Engineer: A tryptophan on a strand of ribosomal protein S6 lies in the middle of the site for this 71-residue minibinder.

The target: MLYEVIGMVRQGNLNEVKELVLIAGKTVLQQGGVIRDIKNWGTFMLPSSASLNQVRHTRAHYFLMRYDASTKTHREVYRELARDPRVIRATGVTLGNNKLETLSKFGPMNWRRMD

The starting binder: DEKFILELFLKSNASKKFESFLRRIKKNPKSVSKKEVEDILSVFGDSPTMKKHQAISILNFLKENGIKLID

Folding the sequences together gives this model.
Amino acid sequence: MLYEVIGMVRQGNLNEVKELVLIAGKTVLQQGGVIRDIKNWGTFMLPSSASLNQVRHTRAHYFLMRYDASTKTHREVYRELARDPRVIRATGVTLGNNKLETLSKFGPMNWRRMD
Amino acid sequence: DEKFILELFLKSNASKKFESFLRRIKKNPKSVSKKEVEDILSVFGDSPTMKKHQAISILNFLKENGIKLID
Repeated sequence: MLYEVIGMVRQGNLNEVKELVLIAGKTVLQQGGVIRDIKNWGTFMLPSSASLNQVRHTRAHYFLMRYDASTKTHREVYRELARDPRVIRATGVTLGNNKLETLSKFGPMNWRRMD
Repeated sequence: DEKFILELFLKSNASKKFESFLRRIKKNPKSVSKKEVEDILSVFGDSPTMKKHQAISILNFLKENGIKLID
């Protein structure tokens, strides 16, 4: 099944992000999965400030990984990222076999509802 | 293979667009257009989750700093 994880890593050390991407990627490959995409987005804002190890963060280094794997493998990847002390937040999404929606199906952004 | 994973990771980097956006706000801190926000969100490609996540983040930032969102 197709999965996506988004990792939000504390700033300051690109090697920490590389190590986390390696941990997640190796888990996928070692369990017979297939990596479809990795994105290094870099530093962007968090929706709200978050504490990690008693340090407050307003920004994070964002990365994405998309992969085909078993549900067990996806749960392990998510758990490894979510428990890591360098990760402010991790988000896992099931994409399934469906094609991604086009921008026309997404429609104009409803700026009023983003509150 | 570590090389394969790292090569995919190092291929992309969008943080320069975020830094440019912040510099643009310094030049005119009164307002930001919806198109400027949509341009930043476009770097996330076909990830609706990330687009929504960053849209919320940007809107909260604009509110906290008294910056108007205009057409």

Analyst: Every structure and binding outcome here is a computational estimate, and none has been measured.

Engineer: The first round is L59A. Binder Leu59 rests on target Trp111 and Met114. Say whether this substitution raises binding.

Analyst: It doesn't; predicted binding is flat, so the start remains the current lead. Alanine only grazes Met114, which suggests the leucine's contacts are dispensable.

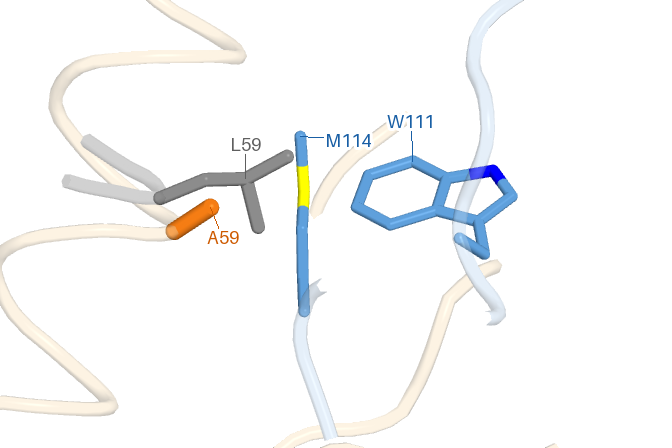
L59A beside target Trp111 and Met114, with the old side chain gray, the new one orange and target residues blue. These views use one predicted model apiece and draw its polar contacts as dashes; a bond that most other predictions lack is treated as absent in the text.

Engineer: Next is S47E+H53I. Binder Ser47 touches target Trp41, while binder His53 touches target Met8 and Pro47 and hydrogen-bonds to Tyr62. What is the expected outcome?

Analyst: Probably much improved binding, and this becomes the current lead. Glu47 forms a salt bridge with target Arg66, though near the like-charged Glu4. Ile53 lies against Pro47 and Tyr62, whose rings may suit a nonpolar neighbor. Either substitution could be responsible.

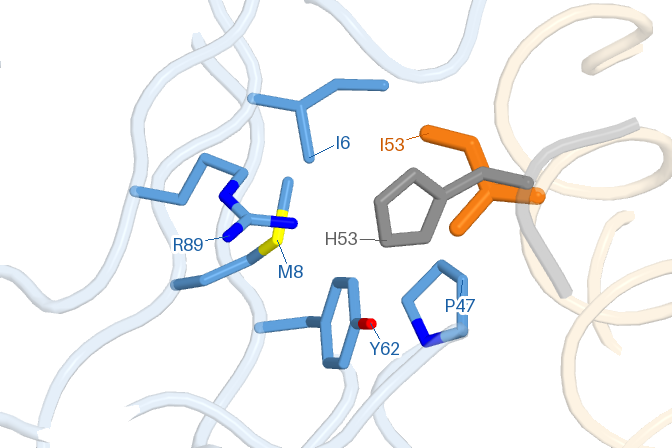
H53I with target Ile6, Met8, Pro47, Tyr62 and Arg89.

Engineer: In I5F+F18I+F44I, binder Ile5 sits against the target's Val21-to-Leu29 helix and Ile35. Binder Phe18 meets target Phe44 and Met45, and binder Phe44 meets target Trp41 and Phe44. Is affinity lost or gained?

Analyst: A large loss is predicted. No reliable bound arrangement emerges, so any explanation is tentative: phenylalanine may crowd the helix, while the isoleucines remove aromatic packing.

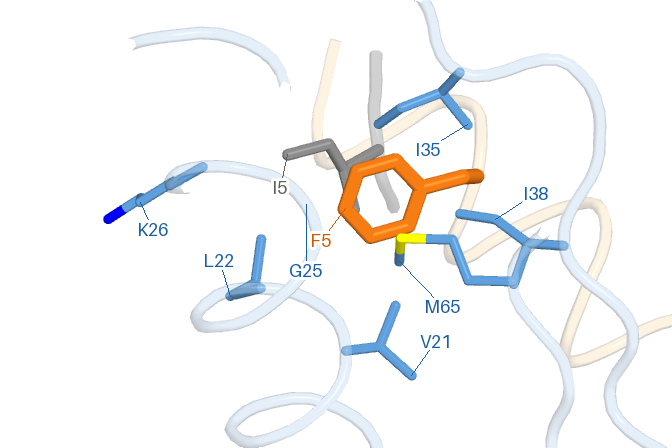
I5F laid onto the earlier pose, with target Val21, Leu22, Gly25, Lys26, Ile35 and Ile38.

Engineer: Binder Leu6 contacts target Lys18 and Leu22, and binder Ile56 brushes target Pro47. Could L6E+I56S weaken the interaction?

Analyst: Yes, it likely weakens it greatly. Glu6 finds no lasting partner, and Ser56 only skims Pro47 and Met114. Both replace hydrophobic side chains with polar ones, plausibly a poor exchange on these surfaces.

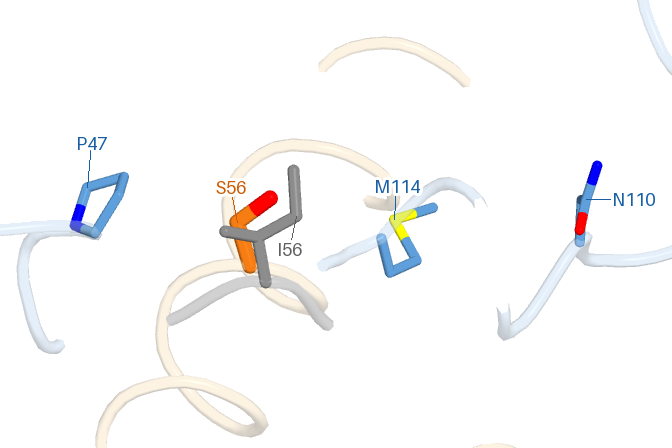
I56S with target Pro47, Asn110 and Met114.

Engineer: Binder Leu22 lightly touches target Met45 and Arg59, and binder Lys63 is near target Arg113. Does L22K+K63N compromise binding?

Analyst: Yes, severely in the prediction. Lys22 reaches Met45 but puts a positive charge beside Arg59, and Asn63 has no stable contact. Repulsion at Arg59 is a possible cause, though it isn't tested alone.

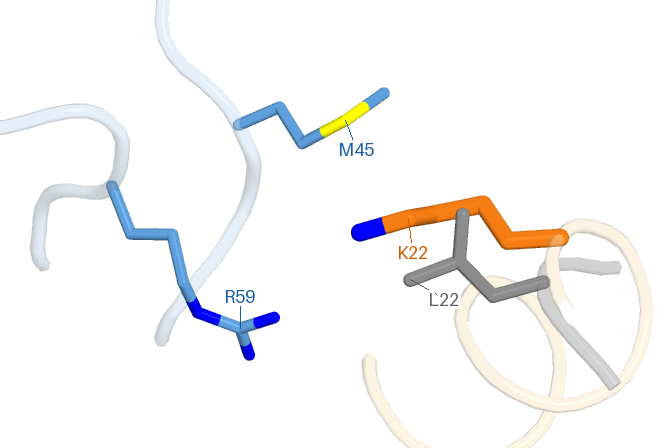
L22K with target Met45 and Arg59, the old binder laid onto the new pose.

Engineer: Now S15A+E47S+P48V. Binder Ser15 has a backbone hydrogen bond with target Trp41, binder Glu47 contacts target Trp41 and Arg66 near Glu4, and binder Pro48 grazes target Leu100. Say whether this raises binding.

Analyst: It does in the model, giving a new current lead. Ala15 meets target Phe44, Val48 meets Phe106, and the restored Ser47 hydrogen-bonds to Glu4. Added nonpolar contact and relieved repulsion may both help. The Glu47 salt bridge appears unnecessary.

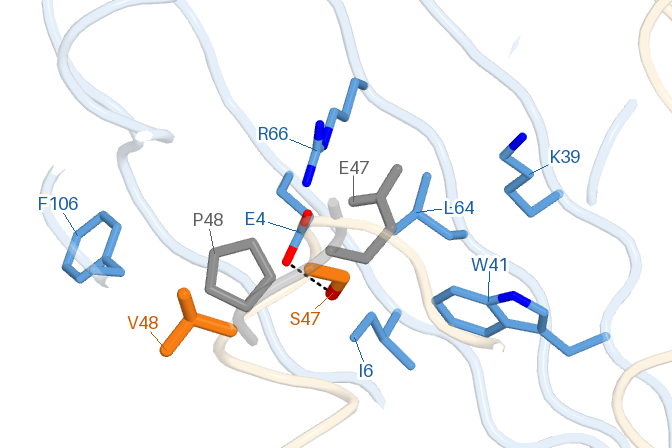
E47S and P48V with target Glu4, Trp41, Arg66 and Phe106 among their neighbors.

Engineer: Binder Ala14 skims target Trp41 and Phe44, binder Asp46 pairs with target Arg66, and binder Ser57 hydrogen-bonds to target Met45's backbone. What is expected of A14F+D46W+S57W?

Analyst: Probably greatly diminished binding. The model can't place this binder dependably. Three large rings may not fit, and two displace polar partners of the target.

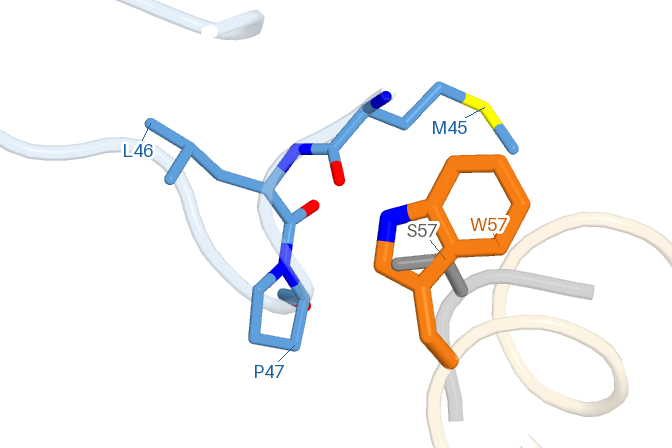
S57W laid onto the earlier pose, with target Met45, Leu46 and Pro47.

Engineer: Binder Gln54 lies on target Phe44 and hydrogen-bonds to Tyr62 and the Met45 backbone. Does Q54M lose or gain affinity?

Analyst: It is predicted to lose affinity. Methionine touches target Phe44 and Tyr62 but makes neither hydrogen bond, so the amide seems to matter.

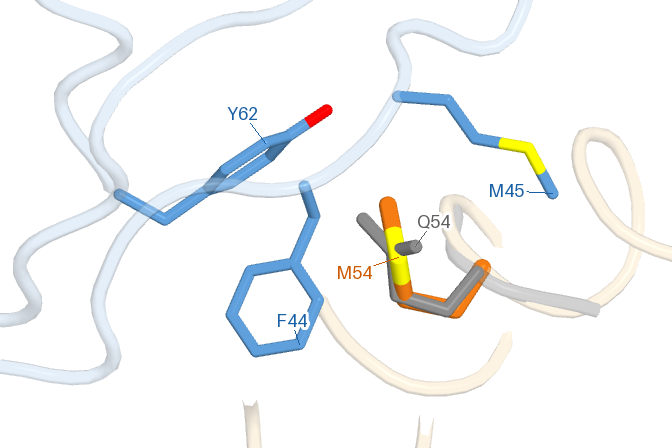
Q54M with target Phe44, Met45 and Tyr62.

Engineer: Binder Lys52 has no consistent target contact. Could K52R weaken the interaction?

Analyst: Unlikely; it should strengthen it, and it joins the current lead. Arg52 only brushes target Met114, so the contacts don't explain the predicted gain.

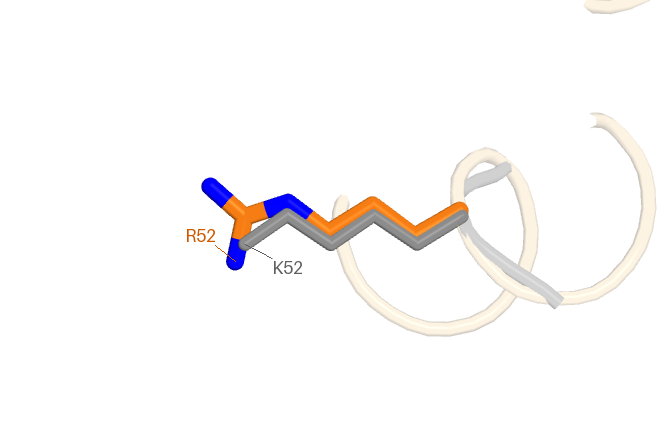
K52R, with no target residue close enough to draw.

Engineer: Q54M comes up again, now alongside Arg52. Here binder Gln54 touches target Phe44 and hydrogen-bonds to Tyr62. Does the substitution compromise binding?

Analyst: Yes, and the computed loss is large. Methionine again keeps the packing without the Tyr62 bond, and binder Ser57 loses its bond to target Met45's backbone. Both rounds point to a need for hydrogen bonding here.

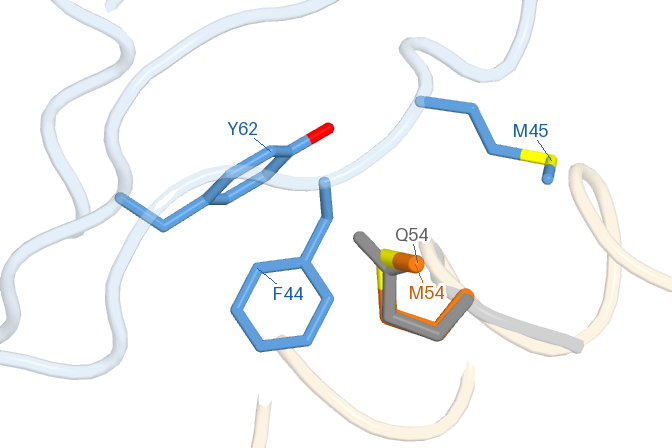
Q54M in the Arg52 design, with target Phe44, Met45 and Tyr62.

Engineer: Binder Ser12 pairs backbones with target Asn40 and touches Trp41, binder Ala14 grazes target Trp41 and Phe44, and binder Val48 contacts target Phe106. Say whether S12V+A14Q+V48W raises binding.

Analyst: It doesn't; predicted binding falls sharply. Trp48 spreads across the target's Phe106-to-Met109 loop, but Val12 loses the backbone pairing and Gln14 holds no contact. The extra loop coverage may not offset disruption along the strand.

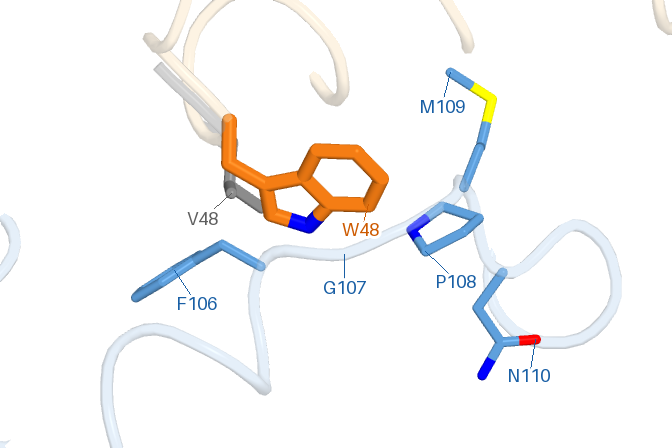
V48W with the target loop from Phe106 to Asn110.

Engineer: Binder Val43 just reaches target Trp41. What is the expected outcome of V43T?

Analyst: Probably diminished binding. Threonine makes the same faint contact, so the contacts offer no clear reason. Its hydroxyl might suit the surroundings less than a methyl.

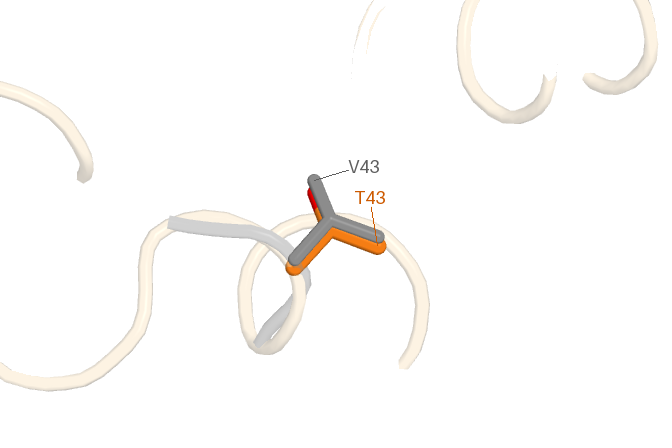
V43T, with no target residue near enough to draw.

Engineer: Binder Ala14 still grazes target Trp41 and Phe44, and binder Ala55 sits against target Met109 and Met114. Does A14M+A55R lose or gain affinity?

Analyst: The prediction is a heavy loss. Met14 contacts target Asn40 and Trp41, while binder Ser12 loses its backbone pairing. Arg55 leaves the methionines for Trp111. Either site may prefer something small.

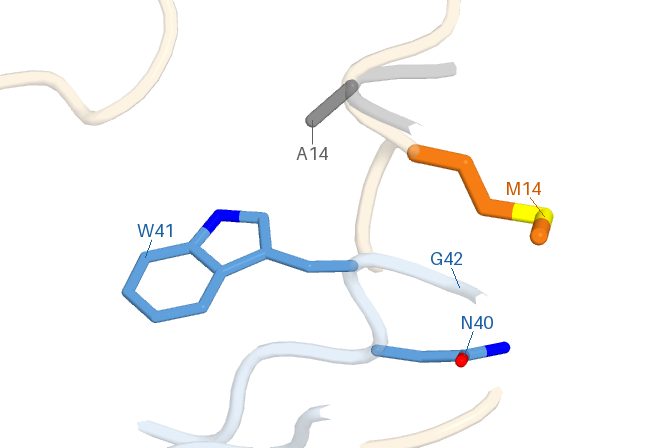
A14M with target Asn40, Trp41 and Gly42, the old binder laid onto the new pose.

Engineer: Binder Leu8 leans on target Ile38. Could L8E weaken the interaction?

Analyst: Yes, it likely weakens it considerably. Glutamate keeps no contact, and binder Ser12 loses its backbone pairing with target Asn40. Leucine's fit against Ile38 may steady this whole stretch.

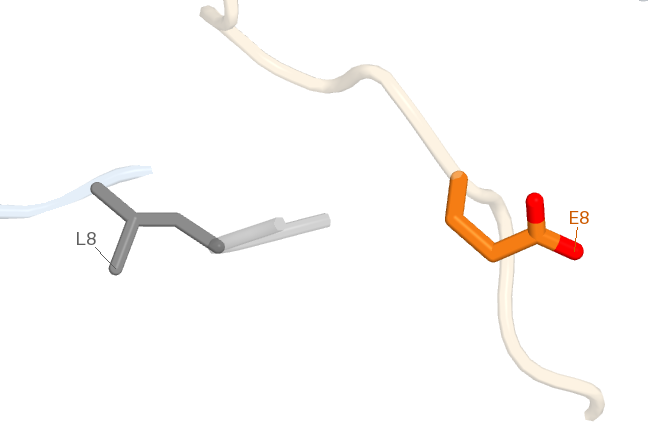
L8E, with the old binder laid onto the new pose and no target residue close enough to draw.

Engineer: Back to binder Leu59, on target Trp111 and Met114. Does L59M compromise binding?

Analyst: No, it is predicted to match the current lead, which stays. Methionine keeps only Trp111. Together with the alanine result, this suggests a tolerant position.

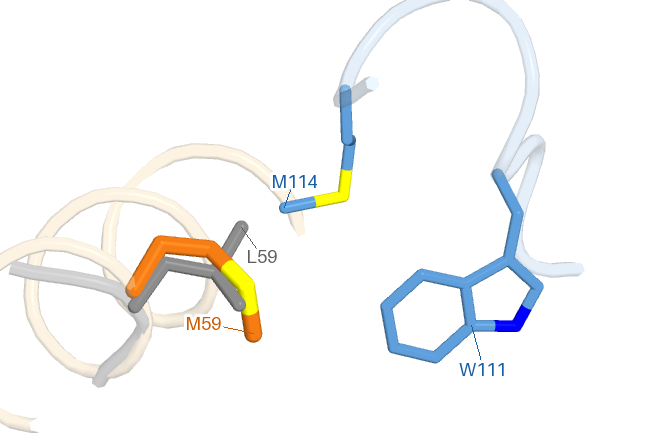
L59M with target Trp111 and Met114.

Engineer: Binder Asp1 brushes target Leu29, and binder Leu8 contacts target Ile38. Say whether D1Y+L8I raises binding.

Analyst: It doesn't; modelled binding drops steeply. Tyr1 lands on target Leu22 and Gly25, while binder Ile5 loses Gly25 and Lys26. Ile8 gives up Ile38 and just skims Asn40. Tyrosine may displace the helix, or position 8 may need leucine's shape.

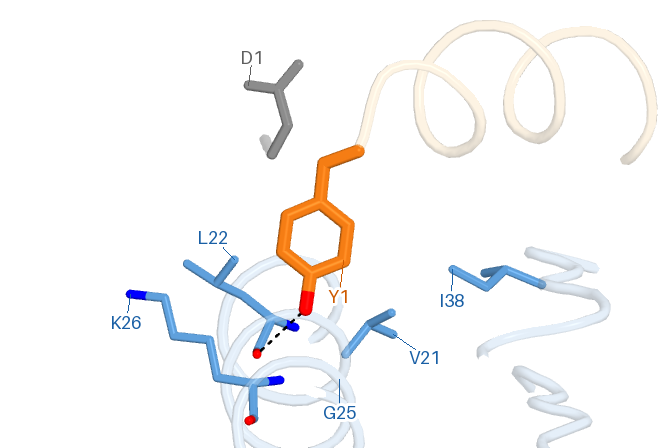
D1Y with target Val21, Leu22, Gly25, Lys26 and Ile38, the old binder laid onto the new pose.

Engineer: Binder Glu19 forms a salt bridge with target Arg59, and binder Val37 touches target Trp111. What is expected of E19D+V37W?

Analyst: Probably much diminished binding. Both contacts persist, but binder Glu38 loses its hydrogen bond to Trp111. The bulky Trp37 might disturb that region, though the shorter Asp19 could contribute.

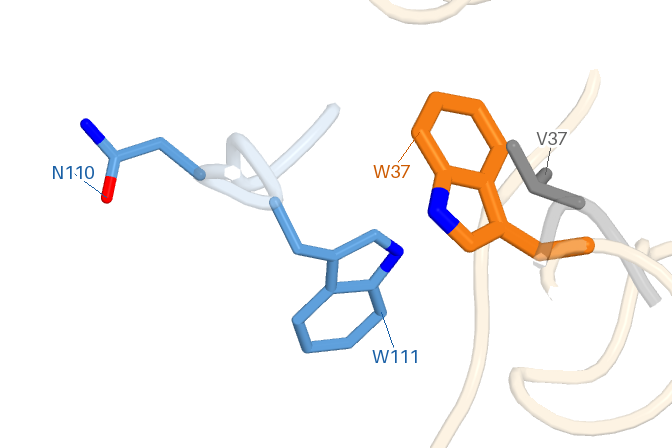
V37W with target Asn110 and Trp111.

Engineer: Which design is best overall?

Analyst: The one carrying S15A+P48V+K52R+H53I, predicted to bind far better than the start, with a confidently modelled interface.

Its sequence: DEKFILELFLKSNAAKKFESFLRRIKKNPKSVSKKEVEDILSVFGDSVTMKRIQAISILNFLKENGIKLID

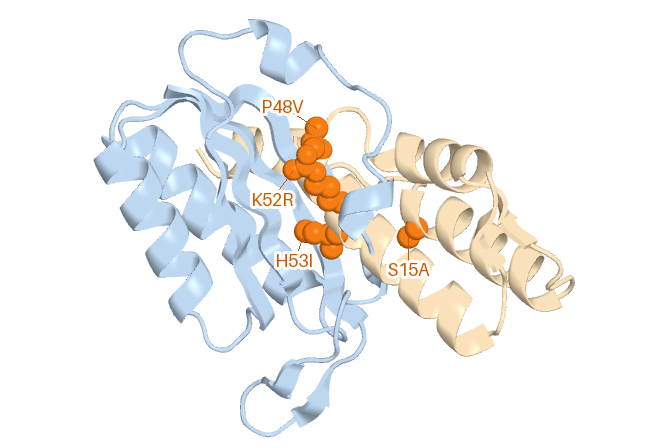
The final complex, target pale blue and binder pale orange, with side chains that differ from the start as orange spheres.

Engineer: What does this target want from a binder?

Analyst: The predictions favor hydrophobic side chains at binder positions 5, 6, 8 and 9, against the target's helix and Ile38, with Leu8 the best supported. In the center, they favor binder Phe18 and Phe44 against the target's aromatic strand, Ile53 on target Pro47 and Tyr62, and Val48 on target Phe106, although none of those is tested alone.

The clearest polar preference is binder Gln54, bonding to target Tyr62. Binder Ser12, Ser47 and Ser57 add hydrogen bonds, and binder Glu19 and Asp46 pair with target Arg59 and Arg66. On the binder, Arg52 and Val43 are preferred for unclear reasons, while position 59 accepts alanine, leucine or methionine.

The predictions discourage replacing the first helix's leucines with glutamate and swapping Gln54's amide for a nonpolar chain. Less certainly, since these come from combined substitutions, they discourage positive charge beside target Arg59 and bulk at binder positions 14, 37, 55 and 57.